# Substitutions in a minibinder against lumazine synthase

The target was 6,7-dimethyl-8-ribityllumazine synthase from Bacteroidota, an enzyme of riboflavin biosynthesis. The site was a largely helical surface, bordered by loops, that mixed aromatic and aliphatic side chains with polar groups.

Target sequence: MSTTDLSHYDPSQVPSGEKKKVTIIVSEWNSDITFALRDGAVKTLREFGVREDDIVVRYVPGSFELLYATAKTLQFGNCDAIIVLGSIIRGETPHFDYISESVMVNLGNLNTHTKQLSGSTYVPIINGVLTTNDKQQALDRAGGKLGNKGVEAAVTALKMLRF

Starting design, 78 residues: SEQIDAYLRAVAAYGYKDPAEQEAYFRRVSELIRAGNPEDDEEIRNLFYRGAIKQLRRKHPKHFEGLSDEEIRALLSQ

Modelled complex:
Amino acid sequence: MSTTDLSHYDPSQVPSGEKKKVTIIVSEWNSDITFALRDGAVKTLREFGVREDDIVVRYVPGSFELLYATAKTLQFGNCDAIIVLGSIIRGETPHFDYISESVMVNLGNLNTHTKQLSGSTYVPIINGVLTTNDKQQALDRAGGKLGNKGVEAAVTALKMLRF
Amino acid sequence: SEQIDAYLRAVAAYGYKDPAEQEAYFRRVSELIRAGNPEDDEEIRNLFYRGAIKQLRRKHPKHFEGLSDEEIRALLSQ
């Protein structure tokens, strides 16, 4: 039934977040969606042992600002992983395909580490940005009938922390 | 960090064809980020937007030829 449920995962496969620090960067554009994503991510990190004081939440005005905040966090944030959360909805911009592509490509480029993978300096960046055709599709993935992308992002972050 | 440097090099290469412009973009943004002065935050943000705008115009020139940089920035900031 829930083959597309973003909150469905095998808890036995999720590493402990004990002693890990995670920064969550949340776009305030479409905040009714992105704050639900934030809540799912925070709850999931705490369920797997990340201490409340080791979860830092920061806010930016829109999805493109996630890039700037991520770069700053990589430089000064002293965290083990970064989760970025946003929502871009097609019905609000005729340029949706190109704008969403720009955000997603640049988030992917921030994850590029071409020189060294044994890196004591590598910080995984987990992309939790929703790109949907309408608001209902985003709500469905922000705690509605298709689960919560923020939960999925937190599980992914925990899995990436084992390196 | 090496992760930031790799990202900035990629942005420069994608947005600018001229190696001198690529190097200027990389050096300026890297310098400002490493300095960490809050007074520079707006300039860093503007440089990120400039990089993205050049990427969009280069990859999709006909789609954006009728838009100003400010209009494209407004679309990106949503």

All structures and binding effects were predicted by computation, and none was measured experimentally.

In the starting model, binder helix 1 lay against target Leu74 and Leu110, while helix 2 touched target Gln75. Helix 3 crossed target Phe64 and Tyr68, and the following loop and helix 4 covered target His95, Tyr98 and Ile99. Each trial modified the running best, initially the starting design, and was compared with it.

## 1. Binder positions 56 and 67

Proline in place of Leu56, together with tyrosine in place of Leu67, ranked far worse. The leucines had rested against the target, position 56 on Tyr98 and Ser102 and position 67 on His95. The variant had no reliable binding arrangement. Proline lacks a backbone amide hydrogen and may have disturbed helix 3, but the effects of the substitutions could not be separated.

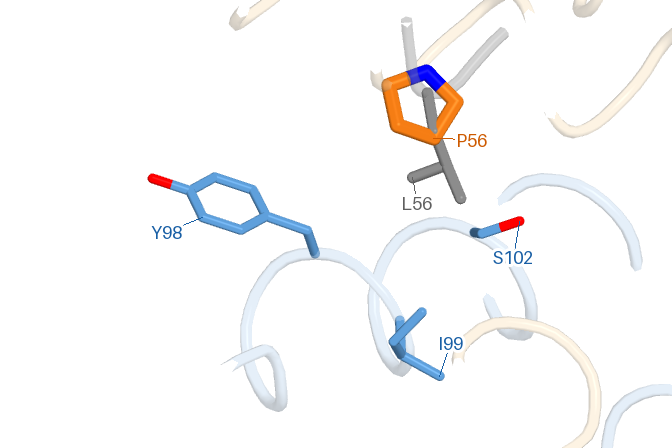
Proline (orange) in place of binder Leu56 (gray), overlaid on the earlier pose beside target Tyr98, Ile99 and Ser102 (blue). These views use one predicted model apiece and draw its polar contacts as dashes; a bond that most other predictions lack is treated as absent in the text.

## 2. Binder position 3

With leucine in place of Gln3, predicted binding was greatly reduced. The glutamine had lain against target Leu74 and Tyr122 and formed hydrogen bonds to the backbone of target Leu110 and Val123. A leucine side chain cannot form such bonds, which may explain why this variant could not be placed with confidence.

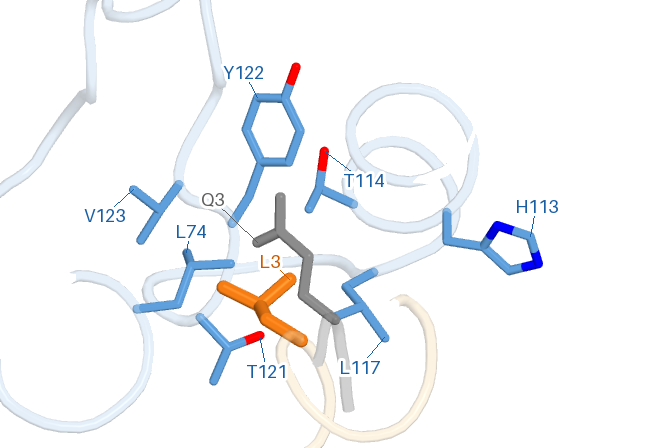
Leucine in place of binder Gln3, with target Leu74, Tyr122 and Val123.

## 3. Binder positions 33 and 63

Asparagine in place of Ile33 and leucine in place of His63 were, as a pair, strongly disfavored by the calculation. The isoleucine had contacted target Gln75, while the histidine had sat against target His95 and Tyr98, hydrogen bonding to the former. Losing either the nonpolar surface or the polar ring could have mattered, but no dependable complex was obtained.

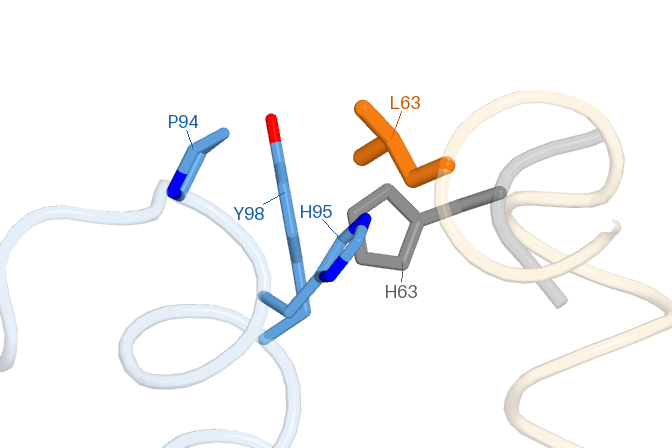
Leucine in place of binder His63, with target Pro94, His95 and Tyr98.

## 4. Binder position 76

Histidine in place of Leu76 scored far below the running best. From helix 4, the leucine had reached a hydrophobic patch formed by target Phe64 and Ile99. A polar imidazole probably suited this patch poorly, although the variant's position on the target was uncertain.

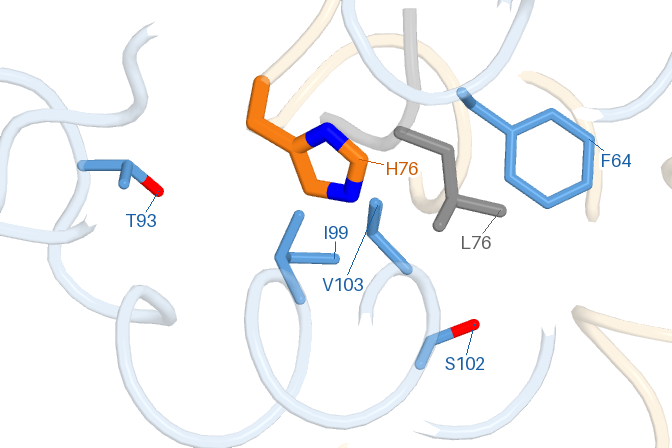
Histidine in place of binder Leu76, overlaid on the earlier pose near target Phe64 and Ile99.

## 5. Binder position 3

Isoleucine in place of Gln3 ranked much worse. It contacted target Leu74, Thr114 and Leu117 but made none of glutamine's bonds to the target backbone. Among other shifts, binder Tyr7 lost its hydrogen bond to target Asn106. Taken with the leucine result, this suggested that nonpolar contact could not replace hydrogen bonding at position 3.

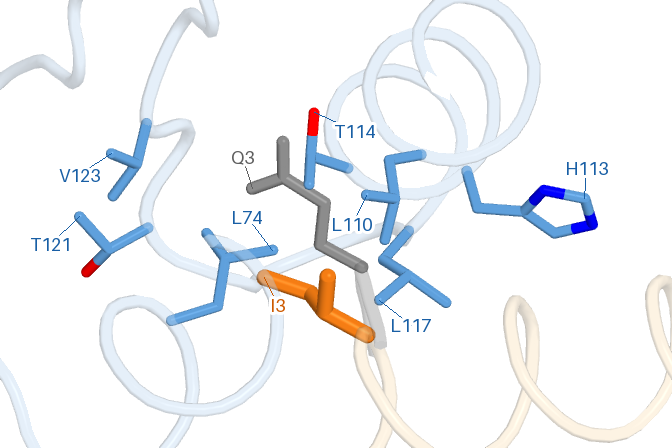
Isoleucine in place of binder Gln3, with target Leu74, Thr114 and Leu117.

## 6. Binder position 48

Isoleucine in place of Phe48 sharply reduced predicted binding. The phenyl ring had projected from helix 3 among target Phe64, Leu67, Tyr68 and Ala71. The variant yielded no trustworthy pose, and a smaller, β-branched side chain presumably could not fill the same space.

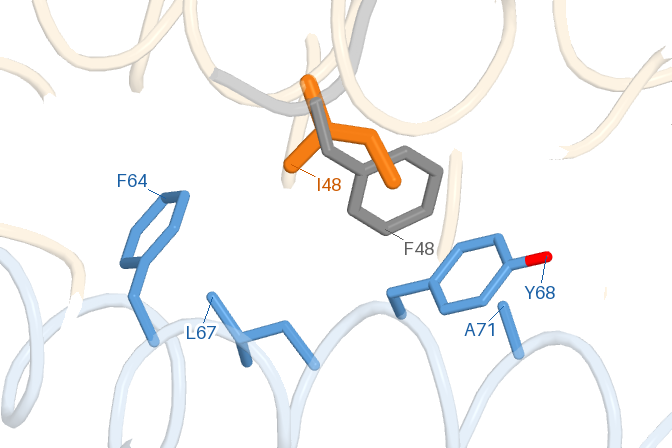
Isoleucine in place of binder Phe48, with target Phe64, Leu67, Tyr68 and Ala71.

## 7. Binder position 64

Alanine in place of the binder's Phe64 was heavily disfavored. This loop residue had leaned on target Tyr98, an aromatic contact that a methyl group was unlikely to replace. The modelled complex became unreliable, and the starting design remained the running best.

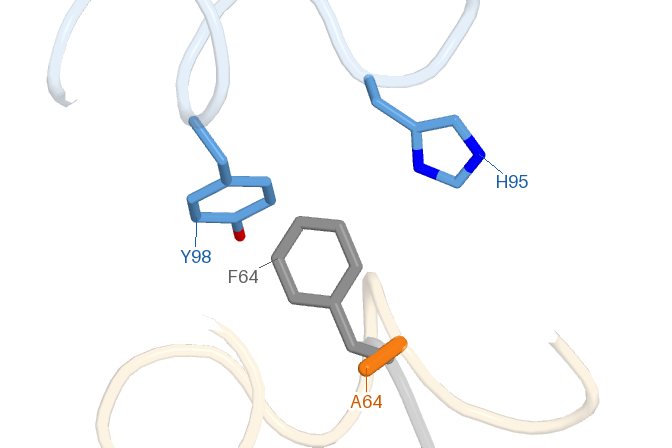
Alanine in place of binder Phe64, overlaid on the earlier pose beside target His95 and Tyr98.

## 8. Binder position 14

Asparagine in place of Tyr14 improved predicted binding and was carried forward. The tyrosine, on helix 1, had made no persistent target contact, whereas asparagine formed a hydrogen bond to target Asn106. Binder Tyr7 gave up its own bond to that residue, binder Lys59 ceased packing against target Glu101, and binder Phe64 gained contact with target His95. The compact amide appeared to suit this polar part of the site better than the bulky phenol.

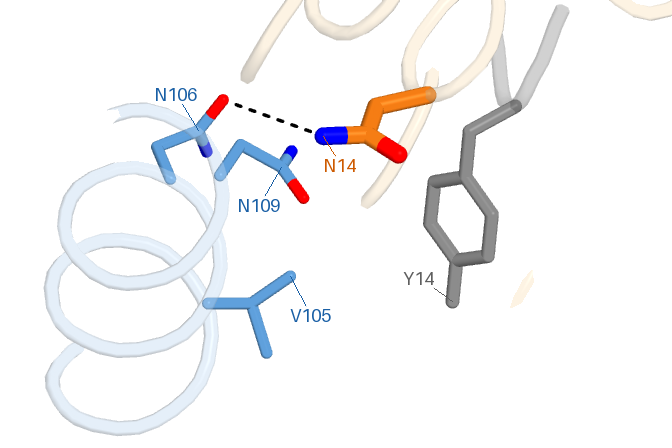
Asparagine in place of binder Tyr14, with target Val105, Asn106 and Asn109.

## 9. Binder positions 56 and 75

Glutamate in place of Leu56, combined with phenylalanine in place of Leu75, scored far below the running best. The leucines had covered target Tyr98 and Ser102 from position 56 and target His95 and Ile99 from position 75. No convincing pose emerged. Burial of a charge or crowding by the larger ring was plausible, but neither substitution was tested alone.

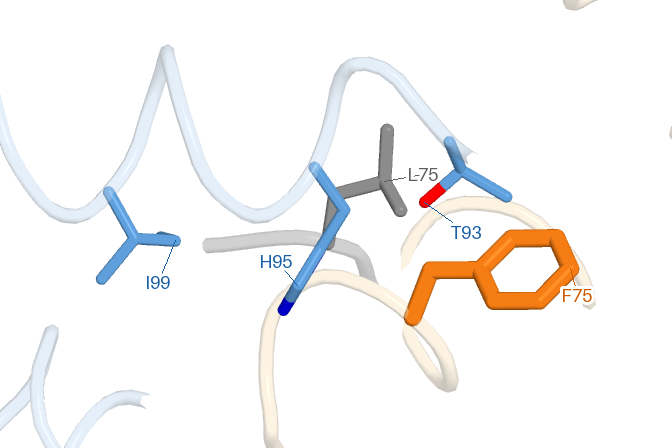
Phenylalanine in place of binder Leu75, with target Thr93, His95 and Ile99.

## 10. Binder position 33

Leucine in place of Ile33 ranked about level with the running best and was not retained. Where isoleucine had pressed against target Gln75, leucine only grazed target Lys72, Gln75 and Phe76. Binder Tyr7 regained its bond to target Asn106. Close packing from position 33, on helix 2, seemed dispensable.

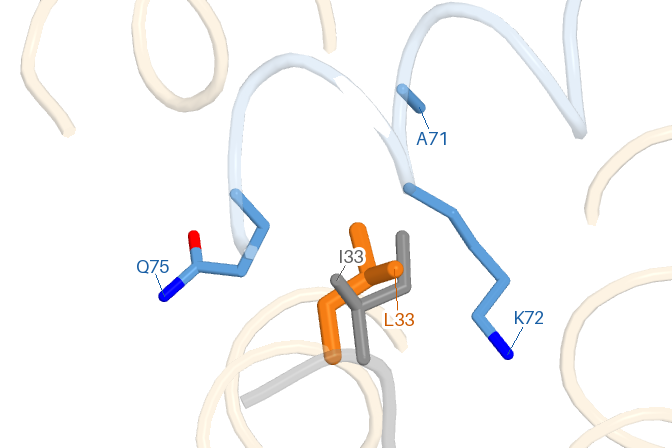
Leucine in place of binder Ile33, with target Ala71, Lys72 and Gln75.

## 11. Binder position 7

With arginine in place of Tyr7, predicted binding was essentially unchanged, and tyrosine was kept. The ring had contacted target Ala71, Asn109 and Leu110. Arginine lay along target Leu74, Leu110 and Tyr122 and bonded to the backbone of target Leu110 and Val123. Binder Gln3 lost contact with target Leu74, so the gains may have been offset by competition for the same region.

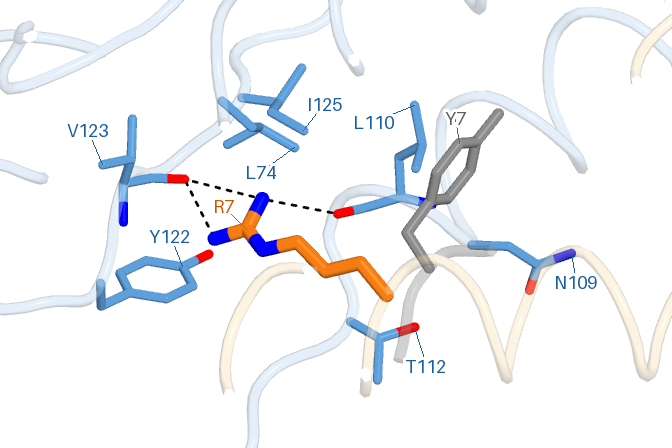
Arginine in place of binder Tyr7, with target Leu74, Leu110, Tyr122 and Val123.

## 12. Binder position 77

Glutamate in place of Ser77 scored about the same and was set aside. Serine had only brushed target Gly62, and glutamate likewise skimmed target Trp29, consistent with a peripheral position. Binder Leu76 lost contact with target Phe64, and binder Gln78 lost its backbone bond to target Ser63, without an evident penalty.

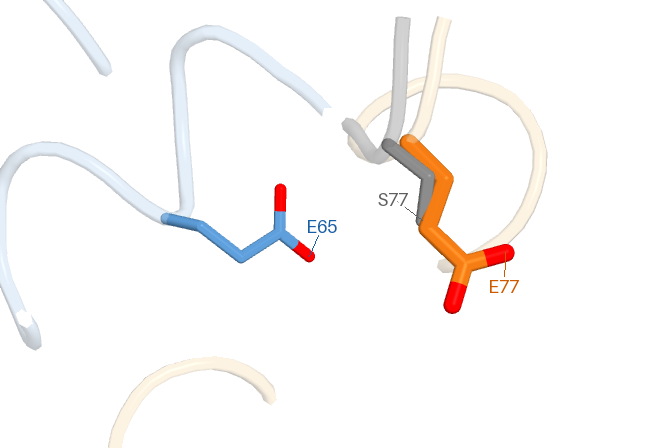
Glutamate in place of binder Ser77, with target Glu65.

## 13. Binder position 45

Alanine in place of Arg45 was neither favored nor disfavored, and the running best stood. Both side chains contacted target Tyr68, although binder Asp41 lost its packing and hydrogen bond with that residue. Arginine's long, charged side chain apparently contributed little.

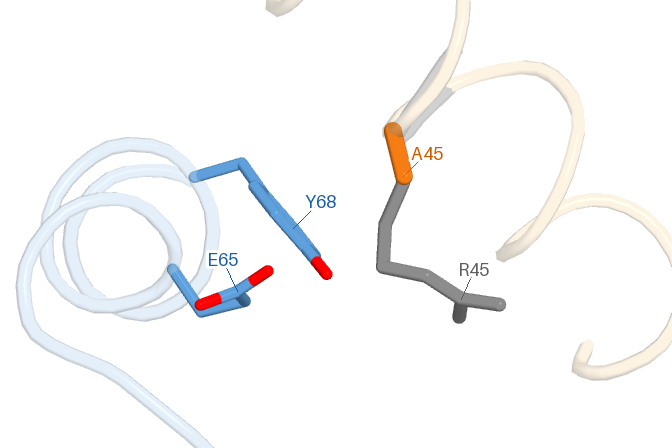
Alanine in place of binder Arg45, with target Glu65 and Tyr68.

## 14. Binder positions 4 and 52

Leucine in place of Ile4, with glycine in place of Ala52, ranked better, and both substitutions entered the running best. Leucine kept the contacts with target Ala71 and Leu74 and also reached target Gln75. Glycine scarcely met target Phe64, against which alanine had rested, and binder Phe48 also lost contact with that ring. Leucine's shape and helical preference may have helped, but neither substitution could be credited individually.

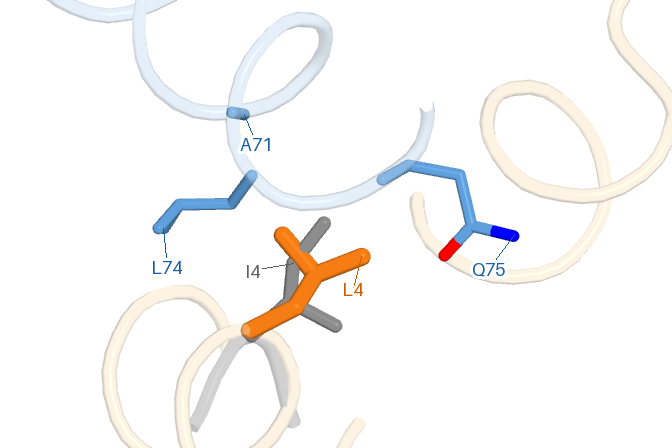
Leucine in place of binder Ile4, with target Ala71, Leu74 and Gln75.

## 15. Binder positions 8 and 77

Isoleucine in place of Leu8 and threonine in place of Ser77 left predicted binding about unchanged, and neither was kept. Position 8 lost a marginal contact with target Ala71, while position 77 stayed in glancing contact with target Trp29, Pro61, Gly62 and Ser63. Both probably lay too far toward the edge for such conservative substitutions to matter.

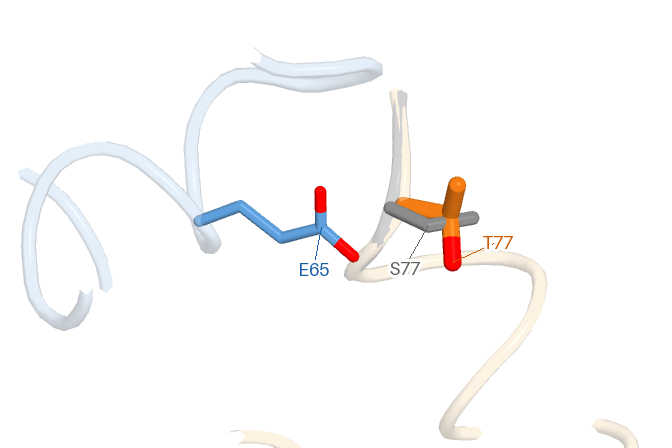
Threonine in place of binder Ser77, with target Glu65.

## 16. Binder position 15

Phenylalanine in place of Gly15 scored above the running best and was adopted. Glycine had made no lasting target contact, whereas the new ring reached from helix 1 to target Phe64. It may have covered aromatic surface left open in trial 14, and replacing glycine may also have steadied the helix. Binder Glu2 ceased packing against target Leu117.

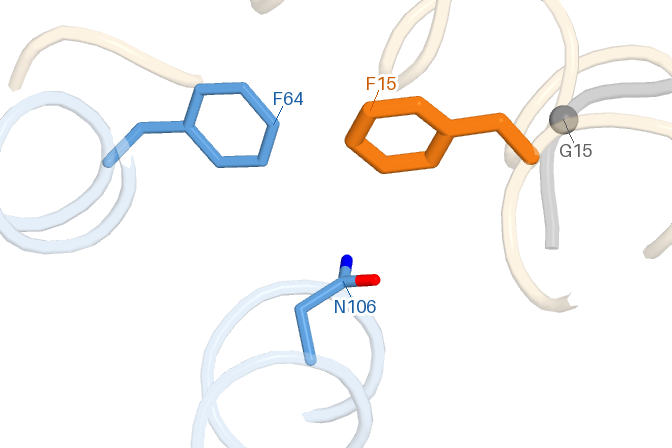
Phenylalanine in place of binder Gly15, with target Phe64 and Asn106.

## Final design and predicted preferences

The overall best design came from trial 16 and ranked far better than the start. It carried leucine in place of Ile4, asparagine in place of Tyr14, phenylalanine in place of Gly15 and glycine in place of Ala52.

Final sequence: SEQLDAYLRAVAANFYKDPAEQEAYFRRVSELIRAGNPEDDEEIRNLFYRGGIKQLRRKHPKHFEGLSDEEIRALLSQ

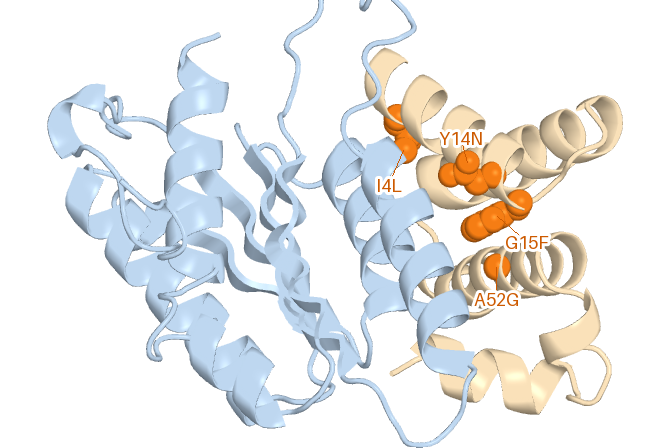
The final complex, with the target in pale blue, the binder in pale orange and side chains differing from the start as orange spheres.

The predictions favored large nonpolar side chains over the target's aromatic and aliphatic patches: binder Phe48 on target Leu67 and Tyr68, binder Phe64 on target Tyr98, binder Leu76 on target Phe64 and Ile99, and binder Phe15 on target Phe64. Amides were favored where the target offered hydrogen bonds, with binder Gln3 at the backbone of target Val123 and binder Asn14 at target Asn106 and Asn109. Binder Leu4 and Gly52 were supported only as a pair, while positions 7, 8, 45 and 77 tolerated the substitutions tried, and position 33 accepted leucine.

The calculation disfavored aliphatic residues at binder position 3, smaller nonaromatic residues at 48 and 64, and histidine at 76. On the less certain evidence of paired substitutions, it also favored keeping binder Leu56, His63, Leu67 and Leu75 around target His95, Tyr98 and Ile99, and avoiding proline or glutamate at position 56.